Interviewer: The target is a biotin/lipoyl-binding protein from a Bacillota bacterium.

Target sequence: MTLYKVTIEDRVYEVKVEEIETKGAVKTEAVTKETPKTSATQTETVDGTPVPAPLAGTVLSVKVKVGDKVSAGDVLLSLEALKLENEIVSPVAGTVAQIVSTGESVAANQVIAIIN

Starting binder: SRKMAFFRLLIRELKKRIDLTYTEMFYYFTLYINEDIVMYLLPRKGDRLRVILISKKSGKGFAVEFPPPEEHMEKVAAAIASIIIKRLRELENQ

Here is the predicted structure of the unmutated complex.
């Protein structure tokens, strides 16, 4: 792990760099073929803002439940991808209409939550 | 959003020095550097931002995390881009 201290106009930004190492050949399931960019098509039963997974991975924990009110930036769930824990945050304020379950495997661009 | 706006500045700075294409999603970006290296620009909790670089060939990469930029966005983006490019060169020279 390497920590940079970057000074811009008398402000110091700490930039943390961590190494990632996966074993075996290709461990990047996050780069598997994605469905077409229209993969968030026709869900007539659910309105709201879809929250797609940025990487393929496994849901480690879910921090909210259906019916919870969230603000933009609130953590919805943690995803294990590339041996990292990646917190997935809500991009908008609203109410959780749907969310995936702990232990579920998800593909890149798969909708994992819907915020109304 | 401010995170996405900053990511767009960061991509602009990166493209000054490296060839890349990218896909913009609602709240994140995926950058394609070449057939081996992909980069993800992701929001984190507490308004922090994360950039992940990964080599498919070696399975090695870096996670770069930094605080929310407040002012001087272009200068911050250039500094972050320099750090990213340094790590990208390391992955390329493995």
């Amino acid at each position: 792990m390497t920590l940079y201290k970057v000074t811009i106009e008398d402000r110091v930004y700490e930039v943390k760099v961590e190494e990632i190492e996966t074993k075996g050949a290709v461990k990047t399931e996050a780069v598997t073929k994605e469905t077409p960019k229209t993969s968030a098509t026709q869900t007539e039963t659910v309105d709201g803002t879809p929250v797609p997974a940025p990487l393929a991975g496994t849901v480690l924990s879910v921090k909210v439940k259906v019916g919870d009110k969230v603000s933009a930036g609130d953590v919805l769930l943690s995803l294990e991808a590339l041996k990292l824990e990646n917190e997935i945050v809500s991009p908008v304020a609203g109410t959780v209409a749907q969310i995936v379950s702990t232990g579920e495997s998800v593909a890149a661009n798969q909708v994992i939550a819907i915020i109304n | 959003s401010r995170k996405m706006a900053f990511f767009r500045l960061l991509i602009r700075e990166l493209k000054k020095r490296i060839d890349l294409t990218y896909t913009e999603m609602f709240y994140y970006f995926t950058l394609y550097i070449n057939e081996d290296i992909v980069m993800y620009l992701l929001p984190r909790k507490g308004d922090r931002l994360r950039v992940i670089l990964i080599s498919k060939k070696s399975g090695k990469g870096f996670a770069v995390e930094f605080p929310p930029p407040e002012e001087h966005m272009e200068k911050v983006a250039a500094a972050i881009a320099s750090i990213i490019i340094k790590r990208l060169r390391e992955l390329e020279n493995q």

Designer: All structures and binding effects here are computed predictions, not measurements.

Interviewer: Is the binder worse after p.Lys56Tyr?

Designer: No, it is predicted to bind better, and becomes the best design so far. The binder's loop lysine rests against target Thr28, whereas tyrosine only grazes target Ala25 and Val26. Such light contacts don't explain the gain.

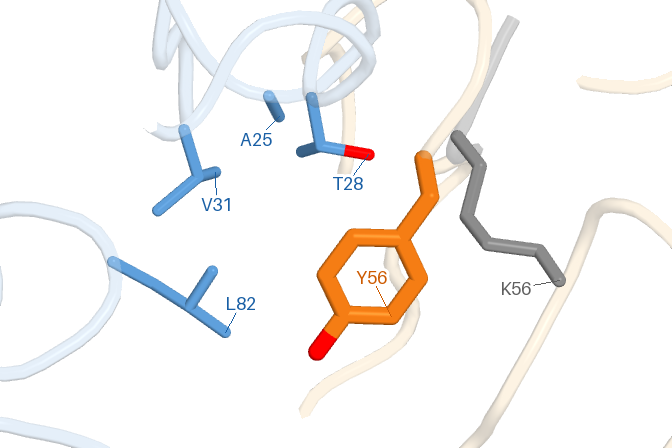
Position 56 with p.Lys56Tyr (old side chain gray, new orange) near target Ala25, Thr28, Val31 and Leu82 (blue). Dashes in these pictures mark polar contacts in a single prediction; the discussion ignores those that don't recur across predictions.

Interviewer: How does p.Lys45Arg + p.Ile54Trp affect the bound state?

Designer: It is predicted to be destabilised, so both are dropped. Arginine keeps lysine's contacts with target Val75 and Glu87, adding a salt bridge to the latter. Tryptophan reaches beyond target Leu82 to Ile20 and Thr22. Its bulk may fit this strand poorly, but neither change is isolated.

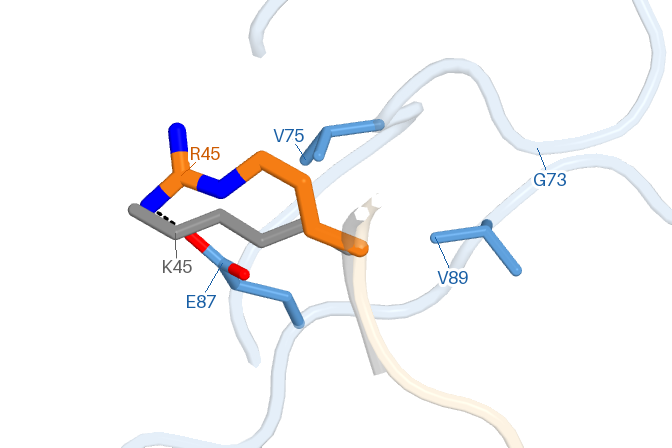
The p.Lys45Arg change beside target Val75, Glu87 and Val89.

Interviewer: Does p.Arg50Lys outperform the best design so far?

Designer: No, it is predicted to bind far worse and is discarded. Binder Arg50 hydrogen-bonds to target Asn86 and the backbone of Glu85, which lysine merely brushes. The charge is unchanged, so arginine's reach and multiple donors probably matter.

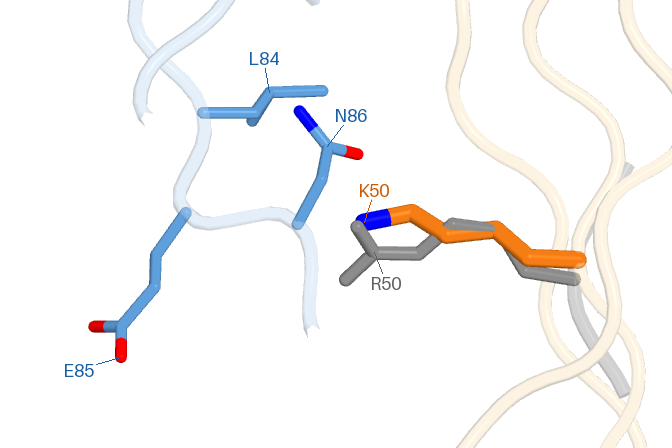
The p.Arg50Lys change with target Leu84, Glu85 and Asn86.

Interviewer: After p.Ala63Val + p.Ile80Leu, how well does it bind?

Designer: About as well as before, by prediction, so neither is kept. Valine retains the binder strand's backbone bond to target Glu18 and its contact with Ile20, and adds Leu84. In the helix, leucine sits more firmly on target Val15, and binder Tyr56 now meets target Leu82. The extra packing brings no net benefit.

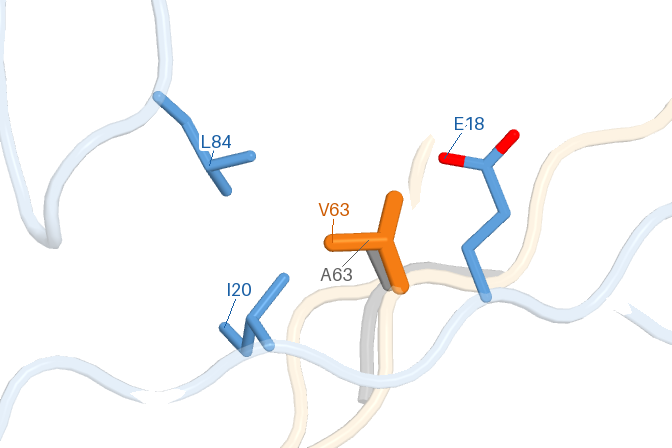
The p.Ala63Val change among target Glu18, Ile20 and Leu84.

Interviewer: What would you expect p.Phe26Leu + p.Gly59Ser to do to binding?

Designer: Probably weaken it, so the pair is set aside. The binder's loop phenylalanine spans target Thr49, Pro91 and Val92, while leucine reaches only Pro91. Serine keeps glycine's backbone bonds to target Thr22 and adds contact with Lys23. Binder Tyr28 also loses hold of target Ala53. Either change could be responsible.

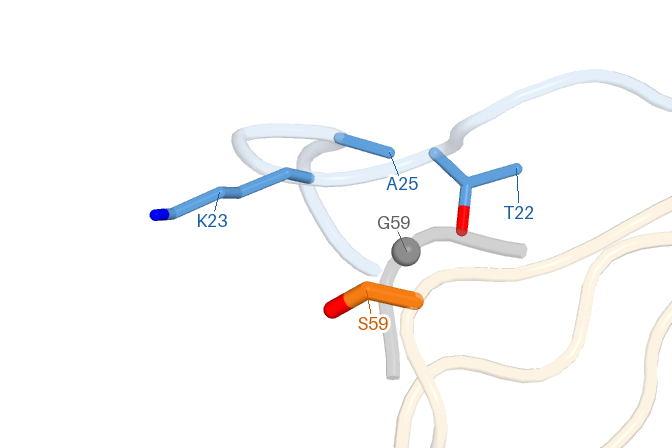
The p.Gly59Ser change near target Thr22, Lys23 and Ala25.

Interviewer: Does p.Glu71Asp + p.Val76Ile make a worse binder?

Designer: No, predicted binding is about the same, and the design stays as it is. Aspartate preserves the salt bridge to target Arg11 and still hydrogen-bonds to Tyr13. Isoleucine, like valine, lies against target Ile8 and Tyr13. Similar chemistry seems to do the same jobs.

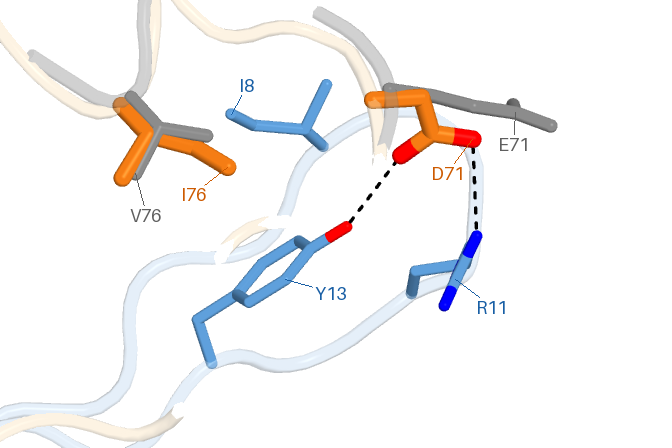
The p.Glu71Asp + p.Val76Ile changes with target Ile8, Arg11 and Tyr13.

Interviewer: What does p.Ser58Thr do to the bound state?

Designer: It is essentially unaltered in the model, so serine stays. This binder loop residue has no lasting target contact, and threonine only skims target Gly24, probably leaving its extra methyl little to do.

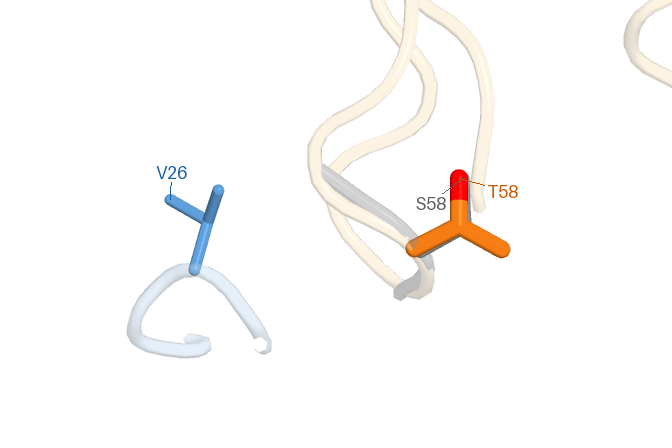
The p.Ser58Thr change near target Val26.

Interviewer: Does p.Pro43Ile + p.Lys60Val beat the best design so far?

Designer: No, it is predicted to underperform and isn't adopted. Binder Pro43 sits on target Val89, whereas isoleucine just grazes Glu87. Valine trades lysine's contact with target Glu21 for Glu19 and a backbone bond to Thr22. Losing proline's fit, or a positive charge near glutamates, could account for it.

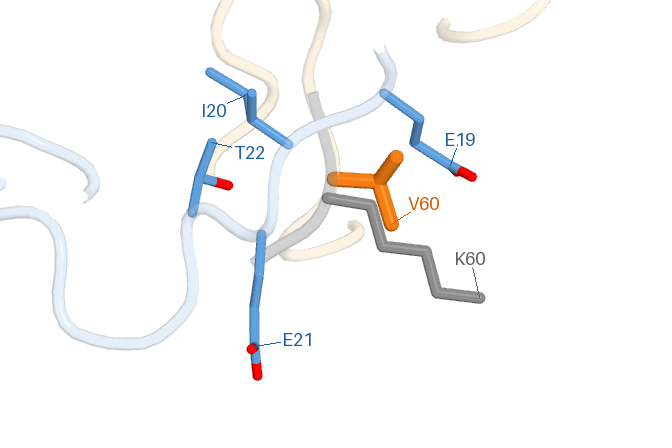
The p.Lys60Val change along target Glu19, Ile20, Glu21 and Thr22.

Interviewer: How well does it bind with p.Lys57Arg + p.Ala63Val?

Designer: Probably better than before, and both carry forward. Neither residue at binder loop position 57 holds the target steadily. Valine again adds target Leu84 to Ile20, and binder Tyr56 again meets target Leu82. Filling this hydrophobic patch plausibly helps, but the same valine gives no gain alongside p.Ile80Leu, so credit is uncertain.

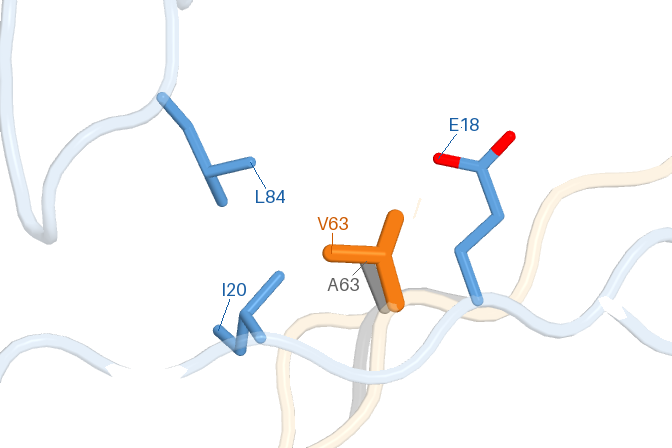
The p.Ala63Val change against target Glu18, Ile20 and Leu84.

Interviewer: What should p.His72Ser + p.Ile83Ala do to binding strength?

Designer: Weaken it greatly, the prediction says, so both are rejected. The binder's loop histidine covers target Ile8 and Glu9, while serine offers only a hydrogen bond to Glu9. Alanine gives up the helix's contacts with target Tyr4 and Val15, and binder Arg87 loses its bond to target Thr2. Shrinking both side chains likely leaves hydrophobic surface uncovered.

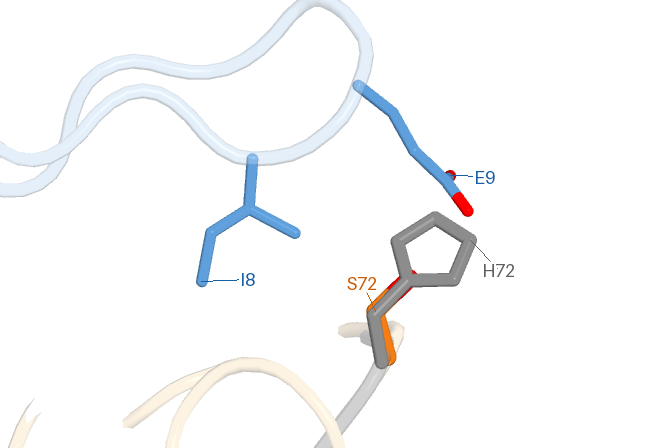
The p.His72Ser change beside target Ile8 and Glu9.

Interviewer: Is the binder worse with p.Tyr28Phe + p.Arg44Gln?

Designer: No, it is predicted to bind better, and this is now the best design so far. Phenylalanine loses tyrosine's hydrogen bonds to target Asn109 and the Ala53 backbone, but still covers Ala53 and Pro54 and adds Pro52. Glutamine exchanges a salt bridge with target Glu87 for a bond to its backbone. A nonpolar ring may suit this proline-rich patch, though the changes aren't separated.

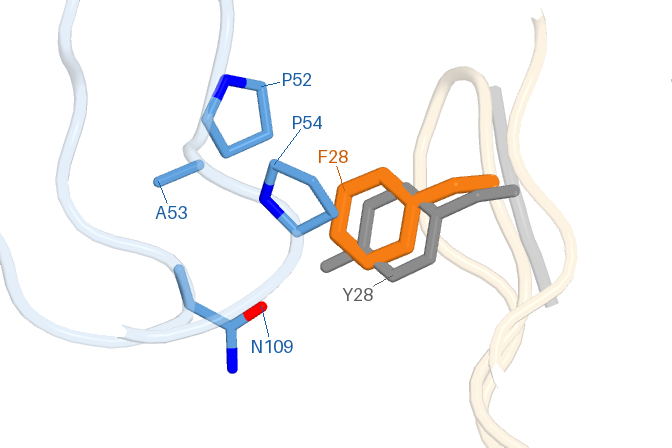
The p.Tyr28Phe change with target Pro52, Ala53, Pro54 and Asn109.

Interviewer: How would you characterise the bound state after p.Gly59Asn + p.Lys75Ile?

Designer: Destabilised, in the model, so neither stays. Asparagine keeps the backbone bonds to target Thr22 and adds contact with Lys23. In the binder helix, isoleucine still touches target Ile8 but cannot form lysine's salt bridge with Glu9. That may be the cost, although both variants replacing binder Gly59 fare worse.

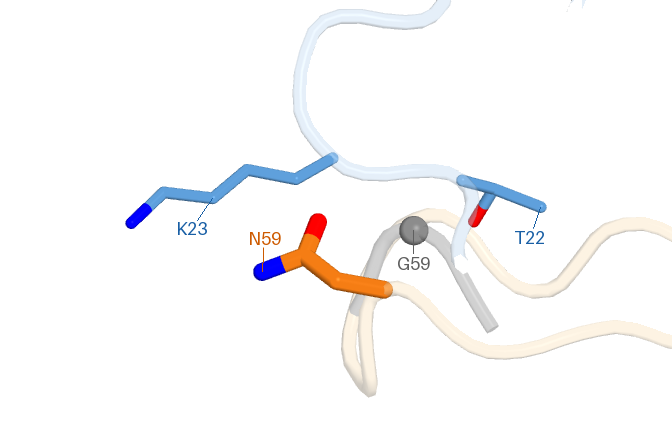
The p.Gly59Asn change next to target Thr22 and Lys23.

Interviewer: Is it correct that p.Thr23Glu + p.Pro68Gly outperforms the best design so far?

Designer: Correct, it is predicted to bind better, and both are kept. The binder's strand threonine grazes target Pro36, while glutamate holds nothing steadily, nor does either residue at loop position 68. Binder Gln44 and Lys45 even lose contact with target Glu87, and binder Glu71 loses its salt bridge to target Arg11. The contacts don't explain this result.

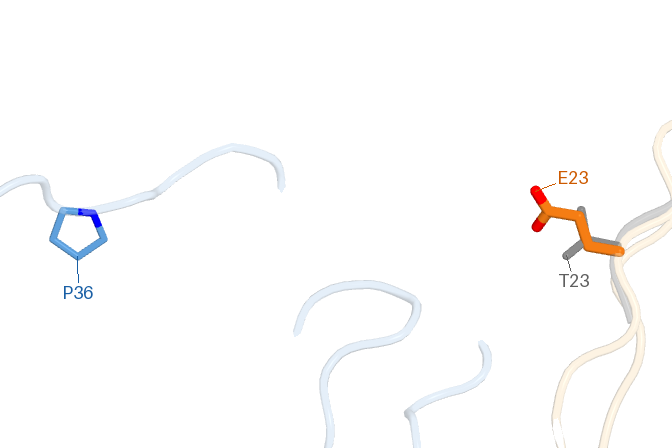
The p.Thr23Glu change near target Pro36.

Interviewer: After p.Phe26Leu + p.Pro67Asn, how well does it bind?

Designer: Probably about as well as before, so neither is taken up. Leucine again keeps only target Pro91. Proline at the binder strand's end brushes target Tyr13 and Glu14, and asparagine just Tyr13. Binder Gln44 and Glu71 regain hydrogen bonds to target Glu87 and Tyr13, perhaps compensating. The ring at 26 appears dispensable here.

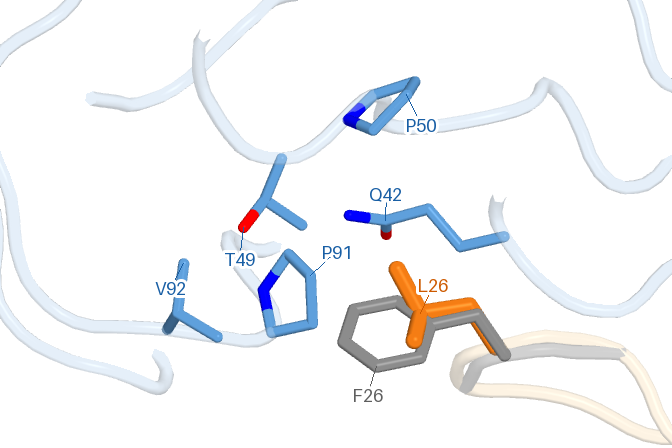
The p.Phe26Leu change with target Thr49, Pro50, Pro91 and Val92.

Interviewer: What do you expect p.Ile54Val + p.Phe62Tyr to do to binding?

Designer: Probably nothing, and the design is left unchanged. The shorter valine only skims target Leu82 and Thr22, where isoleucine presses on Leu82. Tyrosine lies across target Val17 and Glu19 as phenylalanine does, and binder Lys60 slips off target Glu21. These strand positions seem to tolerate modest changes.

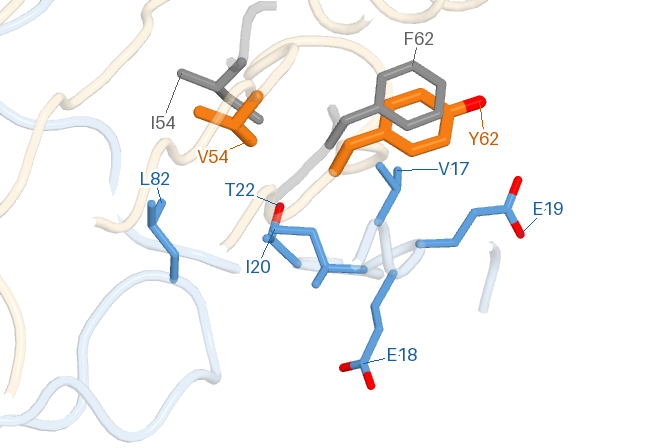
The p.Ile54Val + p.Phe62Tyr changes with target Val17, Glu19, Thr22 and Leu82.

Interviewer: Does p.Phe28Leu + p.Lys86Ala leave a worse binder?

Designer: Yes, it is predicted to bind worse, so both are dropped. Leucine touches target Pro52 and Pro54 but loses Ala53, and binder Phe26 shifts off target Thr49, Pro91 and Val92 onto Pro50 and Pro52. Alanine removes only the helix lysine's faint contact with target Tyr4. This suggests, without proving, that a ring at 28 positions the loop.

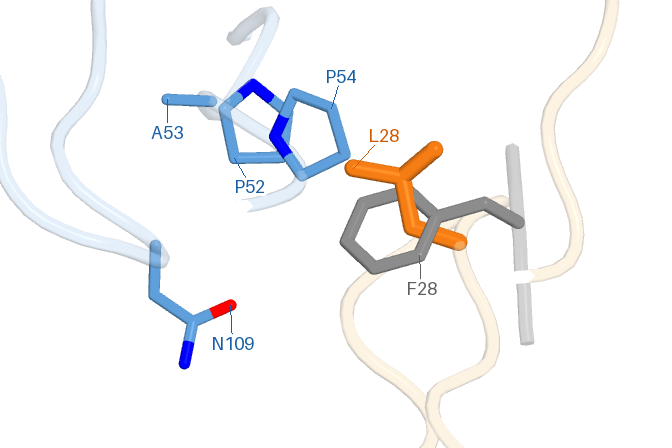
The p.Phe28Leu change with target Pro52, Ala53, Pro54 and Asn109.

Interviewer: Which design is best overall?

Designer: The one carrying p.Thr23Glu + p.Tyr28Phe + p.Arg44Gln + p.Lys56Tyr + p.Lys57Arg + p.Ala63Val + p.Pro68Gly. It is predicted to bind far better than the start, with a confidently modelled interface.

Final binder: SRKMAFFRLLIRELKKRIDLTYEEMFYFFTLYINEDIVMYLLPQKGDRLRVILISYRSGKGFVVEFPGPEEHMEKVAAAIASIIIKRLRELENQ

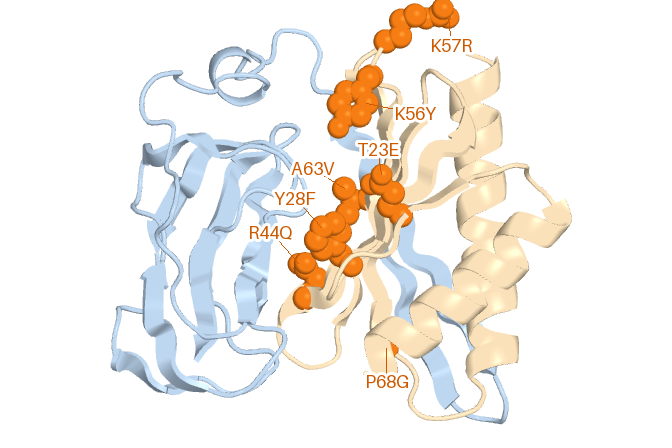
The final complex, target pale blue and binder pale orange, with side chains that differ from the start as orange spheres.

Interviewer: What does this target want from a binder?

Designer: The predictions favor a strand, binder residues 59 to 65, pairing backbone to backbone with target Lys16 to Thr22, with valine at 63 against target Ile20 and Leu84. They favor arginine at binder position 50 for target Glu85 and Asn86, and aromatic rings at 27 and 28 over target Pro52 to Pro54.

Binder His72, Val76, Ile80 and Ile83 supply the bulk to cover target Tyr4, Ile8, Tyr13 and Val15. Beside them, binder Lys75 pairs with target Glu9, and binder Arg87 bonds to target Thr2 and Tyr4. Tyrosine is preferred to lysine at binder position 56.

Above all, the predictions argue against lysine at 50 and against shrinking 72 and 83 together. Less certainly, since these changes come paired, they disfavor tryptophan at 54, leucine at 28, and replacing binder Pro43, Gly59, Lys60 or Lys75.